Mutations in a nanobody designed against a Xanthomonas adhesin domain-containing protein

The target is an adhesin domain-containing protein from Xanthomonas.

Target sequence: MTGLASRGSIAAESVSGSITLDVPRTVSAALQVDVFSGEIRSVAGQVKRPEYGPGKHLKARLGAGKGNVRLESHSGSVRVDYTN

Starting nanobody, numbered sequentially along the chain: EVQLVESGGGLVKPGGSLRLSCAASGFTVSDNAMAWFRQAPGKEREFVSAILLLDIRLYARSVKGRFTISRDNAKNSLYLQMNSLRAEDTAVYYCAATSSSRGLTEPGSWDYWGQGTLVTVSS

In silico complex, binder last:
Amino acid sequence: MTGLASRGSIAAESVSGSITLDVPRTVSAALQVDVFSGEIRSVAGQVKRPEYGPGKHLKARLGAGKGNVRLESHSGSVRVDYTN
Amino acid sequence: EVQLVESGGGLVKPGGSLRLSCAASGFTVSDNAMAWFRQAPGKEREFVSAILLLDIRLYARSVKGRFTISRDNAKNSLYLQMNSLRAEDTAVYYCAATSSSRGLTEPGSWDYWGQGTLVTVSS
């Protein structure tokens, strides 16, 4: 079994249910969160609602932005907090 | 061969705490997504928490603030610290692992499962 991401690249998908993403303050990654039918609340970055179509989107640079973190949620809200 | 073995379940009163452990063999815990799911009688297995690369952690809303996921790379183990337990937390808790990144809240997206450990929260 190989690792999920070898260079700090993560792609994740939630089908349903509301979740919180806890991000360490020491993390270095570009964060992208997309929800289809739900809300985004985040301590980092700005949540954007496209002029057309459903959904909300968040992009944030954490630390130096060296990794990539992408989370997609179909039906459920996402909250982004810092850990600790 | 990949194995996940949960331990630490038991009977606890509401408001109490338990710490679940999951010993992994056949792969490196820090190189993979690891999660806890739970299944109460008559219900579907549901997502509880996951820890991903970069120590990014996911929590179901119902457990955020009460449960903490962690791992210990030296022991190749995953943990779930459960505080402020409630009767609705009663379930069999499962450790899971995958190298996939799709559908992390869906049980069908996880490749490997432990046998489960029972947590009962009861007066």

All structures and binding outcomes described here are computed predictions, not measurements.

Trial 1. Val29Ile + Leu52Phe + Gly103Ile is applied to the starting nanobody, the first baseline. Val29 in CDR1 has no stable contact, Leu52 in CDR2 packs against target Ile10, and Gly103 in CDR3 shares a backbone hydrogen bond with target Glu13. Predicted binding stays about level, and the baseline is kept. Phe52 still meets target Ile10, while Ile103 trades the hydrogen bond for packing and binder Ser101 loses target Ala11. Gains and losses may cancel.

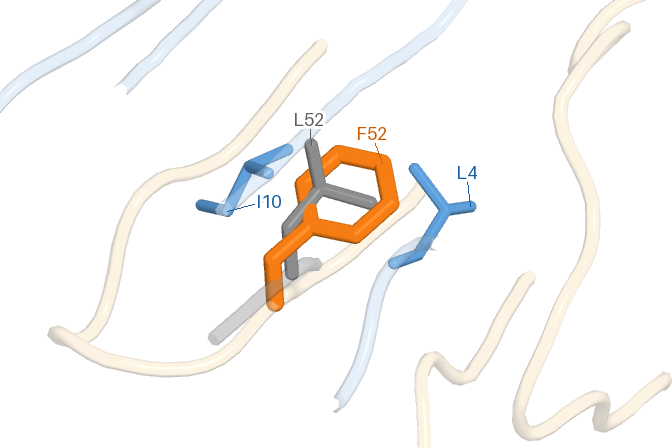
Leu52Phe beside target Leu4 and Ile10, with the old side chain gray, the new one orange and target residues blue. Throughout, dashed lines are the polar contacts of just the one model drawn; the text follows the consensus of the predictions, so the two can differ.

Trial 2. Leu53Glu + Ser101Trp + Leu104Ser alters CDR2 and CDR3. Leu53 rests on target Ala5 and Ile10, Ser101 hydrogen-bonds to target Ala11 and Ala12, and Leu104 contacts target Ala12 and Glu13. The combination strengthens the predicted interaction and becomes the baseline. In a shifted pose, Trp101 bonds to the backbone of target Arg70 and packs against target Leu71, while Glu53 and Ser104 make little or no contact. The large indole may supply useful nonpolar surface, although its contribution is not isolated.

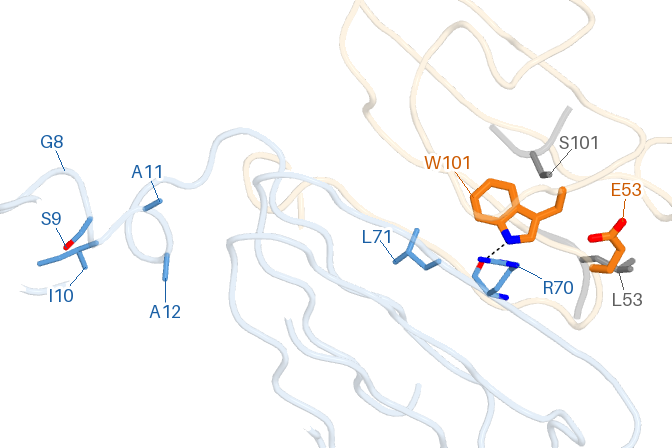
Ser101Trp and Leu53Glu with target Ile10, Ala11, Arg70 and Leu71.

Trial 3. Ile56Pro + Trp101Tyr replaces that tryptophan and a CDR2 isoleucine lying against target Val23, Val27 and Val69. The predicted change in binding is a decrease, so the baseline stands. The pose moves, Tyr101 pairs with the backbone of target Ala11, and Pro56 only grazes the target. Proline probably cannot fill the hydrophobic patch as isoleucine does.

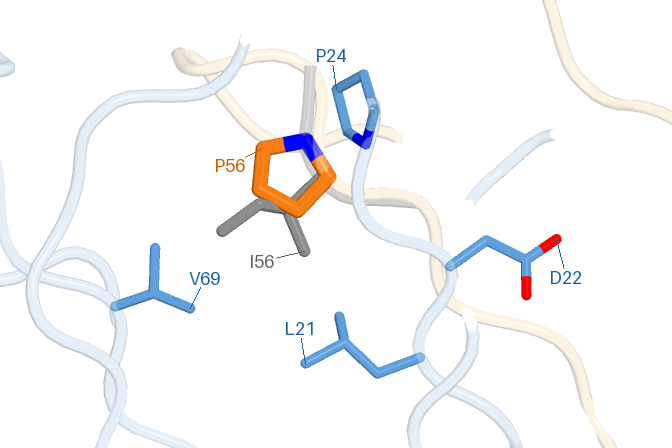
Ile56Pro near target Leu21, Pro24 and Val69, with the old binder overlaid on the new pose.

Trial 4. Asp55Ala + Arg102Tyr changes two marginal residues: Asp55 brushes target Asp22 and Pro24, and Arg102 brushes target Arg70 and Glu72. Modelled binding stays roughly where it was, and neither mutation is kept. Tyr102 packs against target Ala11 and Glu13 and hydrogen-bonds to the latter. However, the pose shifts and binder Ile56, Leu58 and Trp101 lose contacts, which may offset the gain.

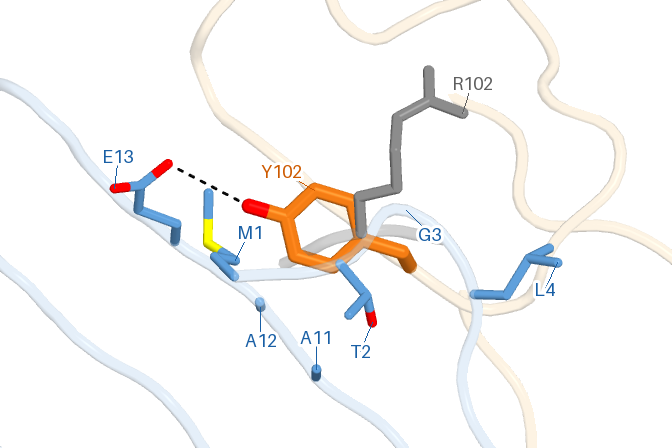
Arg102Tyr near target Ala11 and Glu13, with the old binder overlaid on the new pose.

Trial 5. Leu54Gly + Gly103Ile removes a CDR2 side chain resting on target Val27 and adds one where the CDR3 backbone bonds to target Glu72. The pair strengthens the computed interaction and is carried forward. In the new pose, Ile103 forms backbone hydrogen bonds with target Ala11 and Glu13 and covers target Ala12. Gly54 makes little contact, but binder Leu52 and Glu53 now reach target Ile10. Less bulk at 54 may let both loops settle against the target's strands.

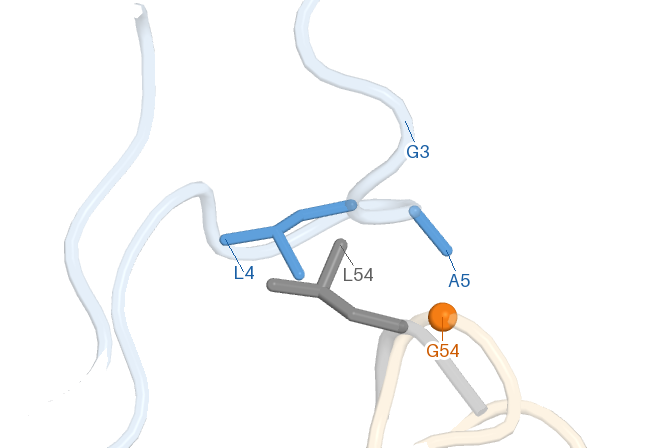
Leu54Gly near target Gly3, Leu4 and Ala5, with the old binder overlaid on the new pose.

Trial 6. Ser99Lys + Trp101Arg + Glu106His lies wholly in CDR3. Ser99 has no stable contact, Trp101 now packs and pairs backbones with target Ala11, and Glu106 rests on target Val15. The predicted change in binding is negligible, and the baseline remains. Arg101 keeps the backbone bond and adds contacts with target Ser9, His106 skims target Val15, and Lys99 stays free. Backbone pairing at 101 seems not to require tryptophan.

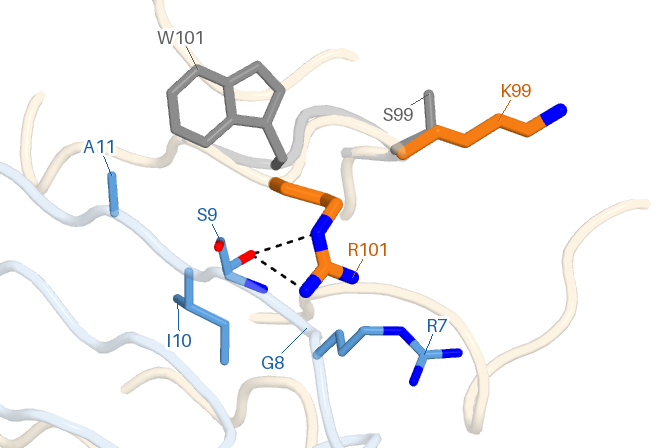
Trp101Arg and Ser99Lys with target Ser9, Ile10 and Ala11.

Trial 7. Glu53Trp + Gly54Leu + Ile103Arg enlarges three residues. Glu53 contacts target Leu4, Ala5 and Ile10, Gly54 lies loosely near target Val27, and Ile103 pairs with the target strand at Ala11 to Glu13. Predicted binding goes down sharply, and the set is discarded. Trp53 moves to target Arg7 and Gly8, Leu54 meets target Ile10 and Val27, and Arg103 loses both backbone bonds. Lost strand pairing is a likely cause, perhaps alongside crowding in CDR2.

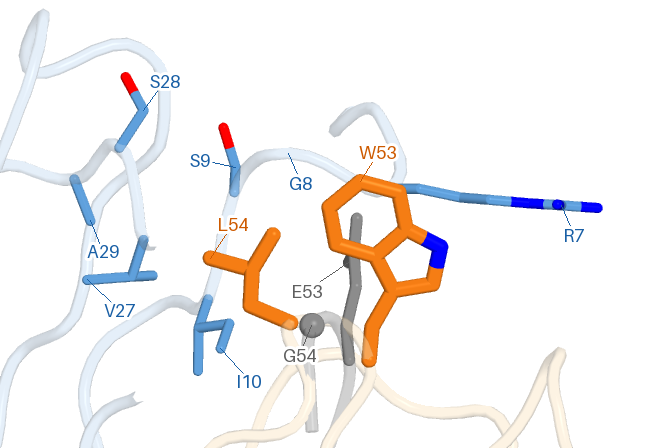
Glu53Trp and Gly54Leu with target Arg7, Gly8, Ile10 and Val27.

Trial 8. Leu58Thr + Thr105Phe changes a CDR2 leucine on target Leu21 and a CDR3 threonine that bonds to the backbone of target Glu13 and rests on target Ser14. The pair greatly weakens the modelled interaction and is dropped. Thr58 still touches target Leu21, and Phe105 keeps its backbone bond while reaching as far as target Ile19 and Leu71. These broader contacts do not explain the loss.

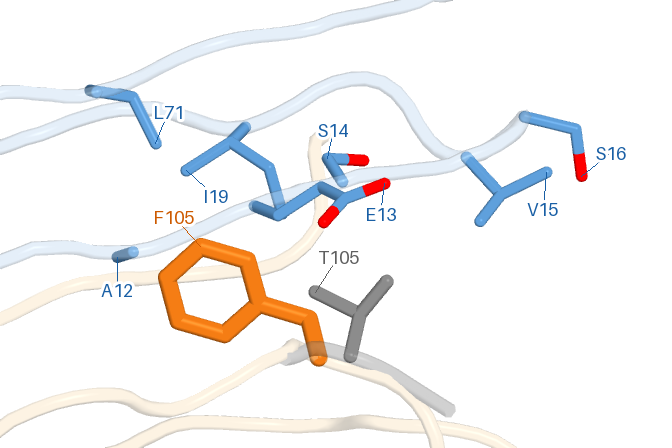
Thr105Phe with target Glu13, Ser14, Ile19 and Leu71.

Trial 9. Asn32Glu + Ile56Arg + Ser100Asp introduces three charges. Of the old residues, only Ile56 has stable contacts, with target Leu21 and Val27. The expected change in binding is a large decrease, and the baseline is retained. The binder cannot be placed reliably, so its new contacts are unknown. A charged arginine at a hydrophobic patch is a plausible cause.

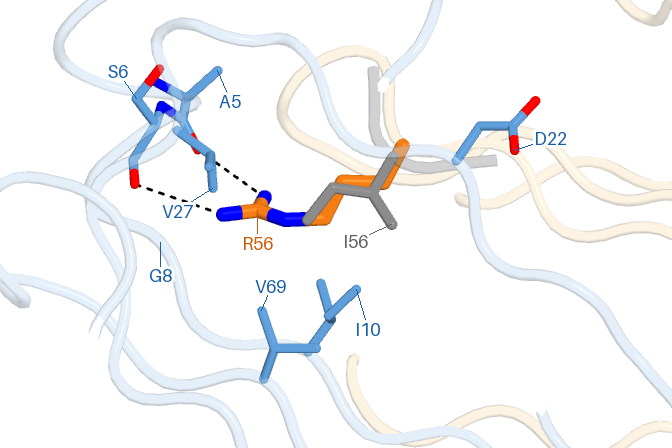
Ile56Arg with target Ile10, Asp22, Val27 and Val69.

Trial 10. Asn32Tyr + Ile103Arg + Ser104Leu replaces the noncontacting Asn32, the strand-paired Ile103, and Ser104, which brushes target Glu13. Computed binding falls steeply, and the mutations are not kept. Tyr32 stays off the target, while Arg103 and Leu104 touch it only lightly. Backbone bonds disappear at binder positions 103 and 105. As in trial 7, arginine at 103 accompanies lost pairing, suggesting that it suits the small, nonpolar target Ala12 poorly.

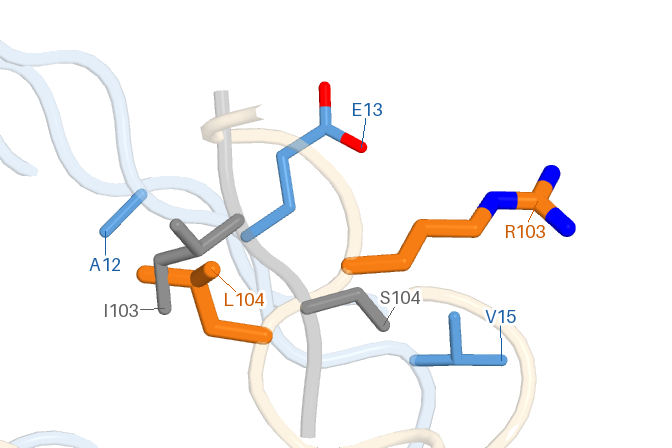
Ile103Arg and Ser104Leu near target Ala12, Glu13 and Val15, with the old binder overlaid on the new pose.

Trial 11. Glu53Thr + Asp55Gly + Arg102Ile removes three charges. Glu53 packs against target Leu4 and Ile10 and bonds to the backbone of target Ala5, Asp55 skims target Asp22 and Pro24, and Arg102 rests on target Ala11. The set markedly weakens the predicted interaction and is rejected. Gly55 and Ile102 preserve the old contacts, but Thr53 merely grazes target Ile10. The lost hold at 53, or added flexibility from glycine, may be responsible.

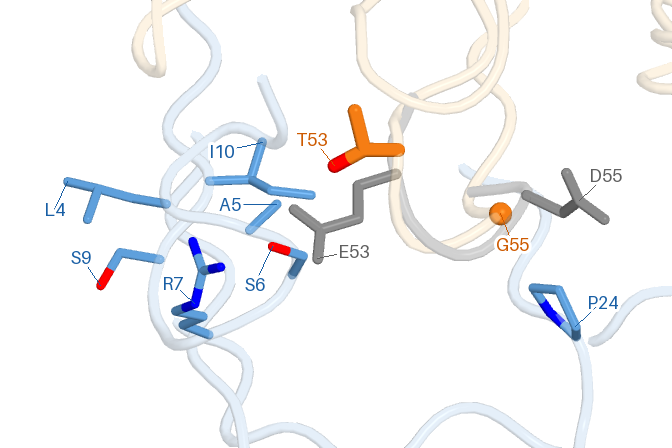
Glu53Thr and Asp55Gly with target Leu4, Ala5, Ile10 and Pro24.

Trial 12. Ser99Gln + Ser100Tyr + Ile103Phe changes two serines without stable contacts and the isoleucine over target Ala12. The modelled change in binding is a decrease, leaving the baseline in place. Gln99 and Tyr100 find no partner. Phe103 retains target Ala12 and Glu13, but both it and binder Trp101 lose their backbone bonds to target Ala11. The bulkier residues may disturb that end of the pairing.

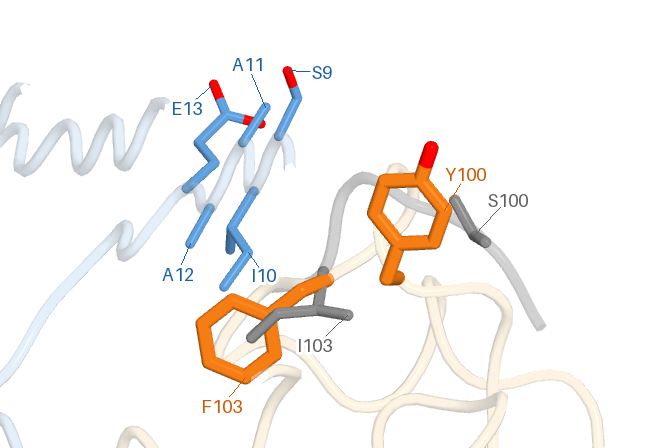
Ile103Phe and Ser100Tyr with target Ala11, Ala12 and Glu13.

Trial 13. In Tyr59Arg + Ser100Arg + Ser104Gly, the main contact residue is Tyr59 of CDR2, which pairs backbones with target Thr20 and packs against target Asp22. The serines make little or no contact. Predicted binding goes down, and the baseline holds. Arg100 and Gly104 add no contacts. Arg59 keeps the backbone bond and forms a salt bridge with target Asp22, while framework Lys64 switches from that aspartate to target Asp81, near the like-charged target Arg79. The new bridge thus appears to displace an existing one.

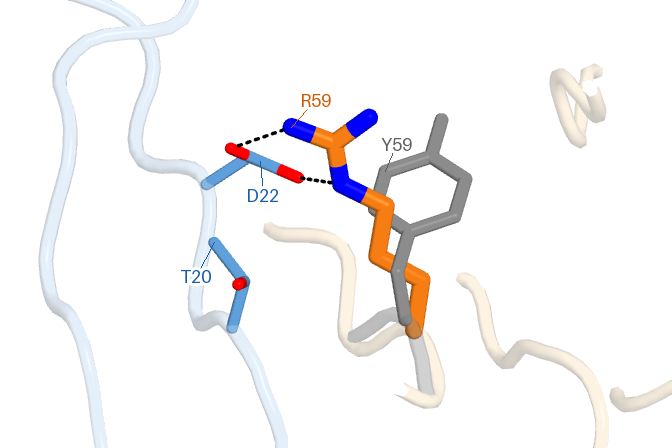
Tyr59Arg with target Thr20 and Asp22.

Trial 14. Asn32Tyr + Leu52Phe + Arg102Thr spans all three CDRs. Asn32 has no stable contact, Leu52 lies on target Ile10, and Arg102 lies on target Ala11. The combination strengthens the expected interaction and becomes the baseline. Phe52 and Thr102 keep the same partners, and Tyr32 has none. Nearby, Ile56 gains target Leu4, Leu58 gains target Ile19, and Trp101 replaces Glu53 against target Ile10. The benefit may come from this indirect repacking and cannot be assigned to one mutation.

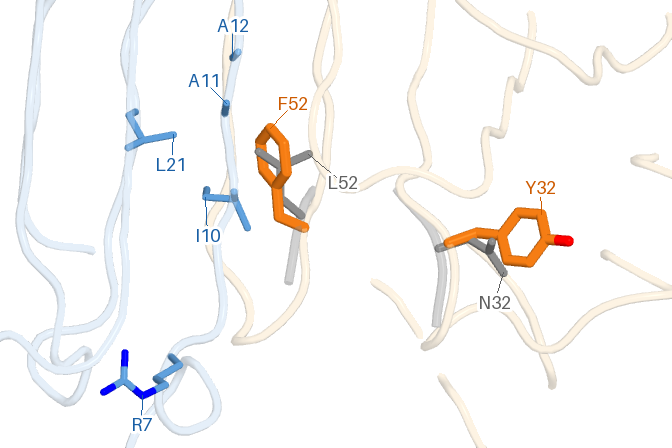
Leu52Phe and Asn32Tyr with target Ile10, Ala11 and Leu21.

Trial 15. Ser104Val + Thr105Phe replaces a serine skimming target Glu13 and the threonine on target Glu13 and Ser14. The computed change in binding is a large decrease, and the pair is discarded. Val104 meets target Ala12 and Phe105 reaches target Ile19, but binder positions 101 and 105 lose their backbone bonds. Both Phe105 variants fare badly, although trial 8 kept those bonds, so the ring may fit poorly in a way the contacts do not fully show.

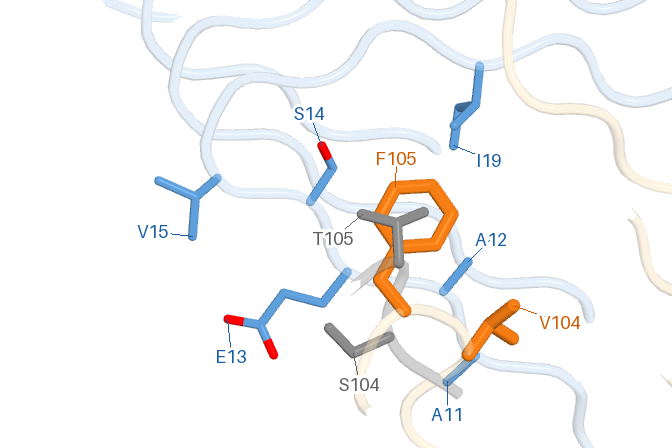
Thr105Phe and Ser104Val with target Ala12, Glu13, Ser14 and Ile19.

Trial 16. Ile56Ser + Tyr59Val shrinks two CDR2 residues. Ile56 sits among target Leu4, Ile10, Leu21 and Val27, and Tyr59 contacts target Thr20 and Asp22. Predicted binding drops sharply, so the baseline stays. Ser56 touches only target Val23, while Val59 keeps its backbone bond but leaves target Asp22. Vacating the hydrophobic patch is a likely cost, consistent with trials 3 and 9.

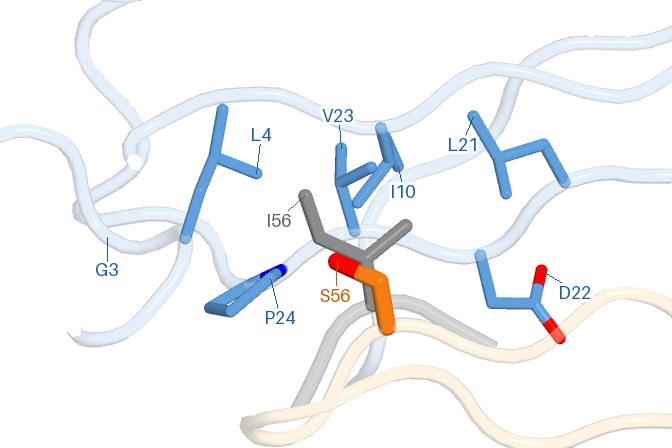
Ile56Ser with target Leu4, Ile10, Leu21 and Val23.

Trial 17. Phe52Tyr + Glu53Arg + Gly54Leu changes consecutive CDR2 residues. Phe52 rests on target Ile10, Glu53 rests on target Leu4, and Gly54 brushes target Gly3, Pro24 and Val27. The set greatly weakens the modelled interaction and is dropped. Leu54 packs against target Val27, which binder Ile56 loses, and Tyr52 and Arg53 make only glancing contact. Extra bulk and polarity may unseat the loop from this nonpolar surface.

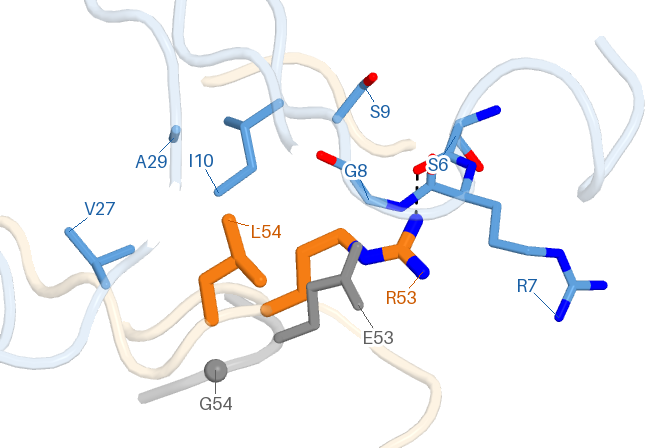
Glu53Arg and Gly54Leu with target Ser6, Gly8, Ile10 and Val27.

Trial 18. Gly54Leu + Leu58Ser changes the same lightly contacting glycine and the leucine covering target Ile19 and Leu21. The predicted change in binding is a large decrease, and neither mutation is kept. Leu54 only skims target Pro24, while Ser58 exchanges hydrophobic packing for a hydrogen bond to the backbone of target Thr20. That bond probably does not repay the lost packing, though Leu54 may also contribute.

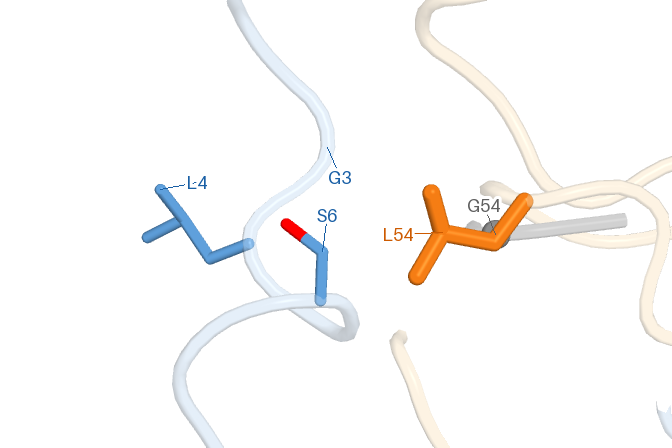
Gly54Leu with target Gly3, Leu4 and Ser6.

Trial 19. Leu58Phe + Tyr59Lys + Glu106Tyr replaces two residues along the target strand from Ile19 to Asp22 and one resting on target Val15. Expected binding goes down steeply, and the baseline is unchanged. Phe58 adds target Ala12 and Leu71, whereas Tyr106 hardly reaches target Val15. Lys59 takes the salt bridge with target Asp22 from binder Lys64, which ends up near target Arg79. The resemblance to trial 13 suggests that a positive charge at 59 competes with Lys64.

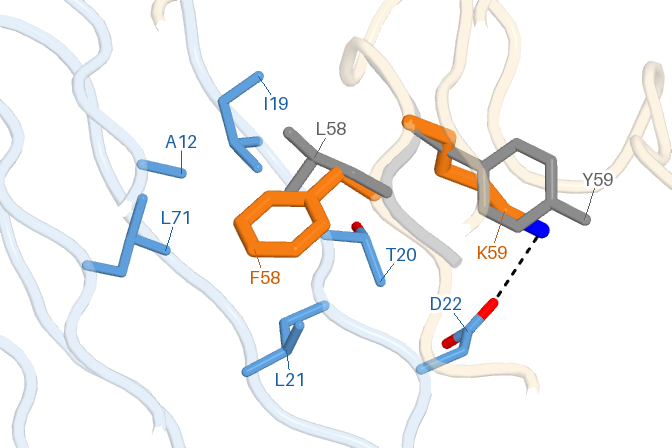
Leu58Phe and Tyr59Lys with target Ile19, Leu21, Asp22 and Leu71.

The best design overall comes from trial 14 and carries Asn32Tyr + Leu52Phe + Leu53Glu + Leu54Gly + Ser101Trp + Arg102Thr + Gly103Ile + Leu104Ser. Its predicted binding is far better than that of the starting nanobody, and its interface is modelled with confidence.

Final sequence: EVQLVESGGGLVKPGGSLRLSCAASGFTVSDYAMAWFRQAPGKEREFVSAIFEGDIRLYARSVKGRFTISRDNAKNSLYLQMNSLRAEDTAVYYCAATSSWTISTEPGSWDYWGQGTLVTVSS

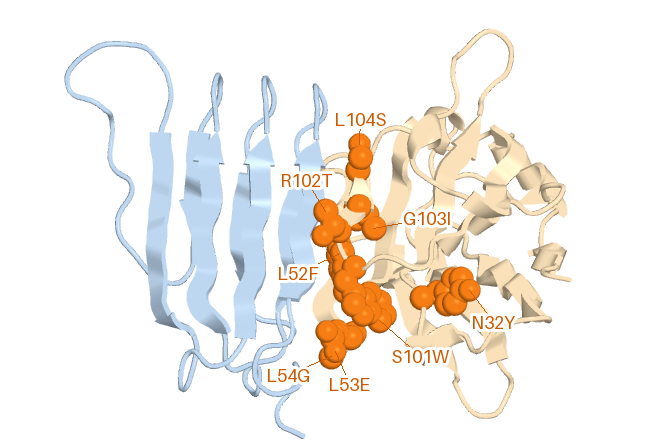
The final complex, with the target pale blue, the binder pale orange and side chains that differ from the start as orange spheres.

The predictions favor a binder that pairs its backbone with two stretches of the target. Binder Arg57, Tyr59 and Arg61 bond to target Asp22, Thr20 and Ser18, while binder Trp101, Ile103 and Thr105 bond to target Ala11 and Glu13. Nonpolar side chains complete the interface: Phe52 and Trp101 on target Ile10, Ile56 among target Leu4, Ile10, Leu21 and Val27, Leu58 on target Ile19 and Leu21, and Ile103 on target Ala12.

Because mutations always come in groups, preferences at single positions are inferences, and they depend on context: Leu52Phe and Gly103Ile bring no net gain in trial 1, yet both appear in later improvements. The favored pattern is aliphatic side chains at binder positions 56, 58 and 103, a nonpolar one at 52, glutamate at 53, glycine at 54, threonine at 105, and tyrosine at 59, leaving target Asp22 to form its salt bridge with binder Lys64. The predictions disfavor proline at 56, polar residues at 56 or 58, leucine restored at 54, positive charge at 59 or 103, and phenylalanine at 103 or 105. In general, they favor preserving the backbone pairing and hydrophobic packing over adding contacts with larger side chains.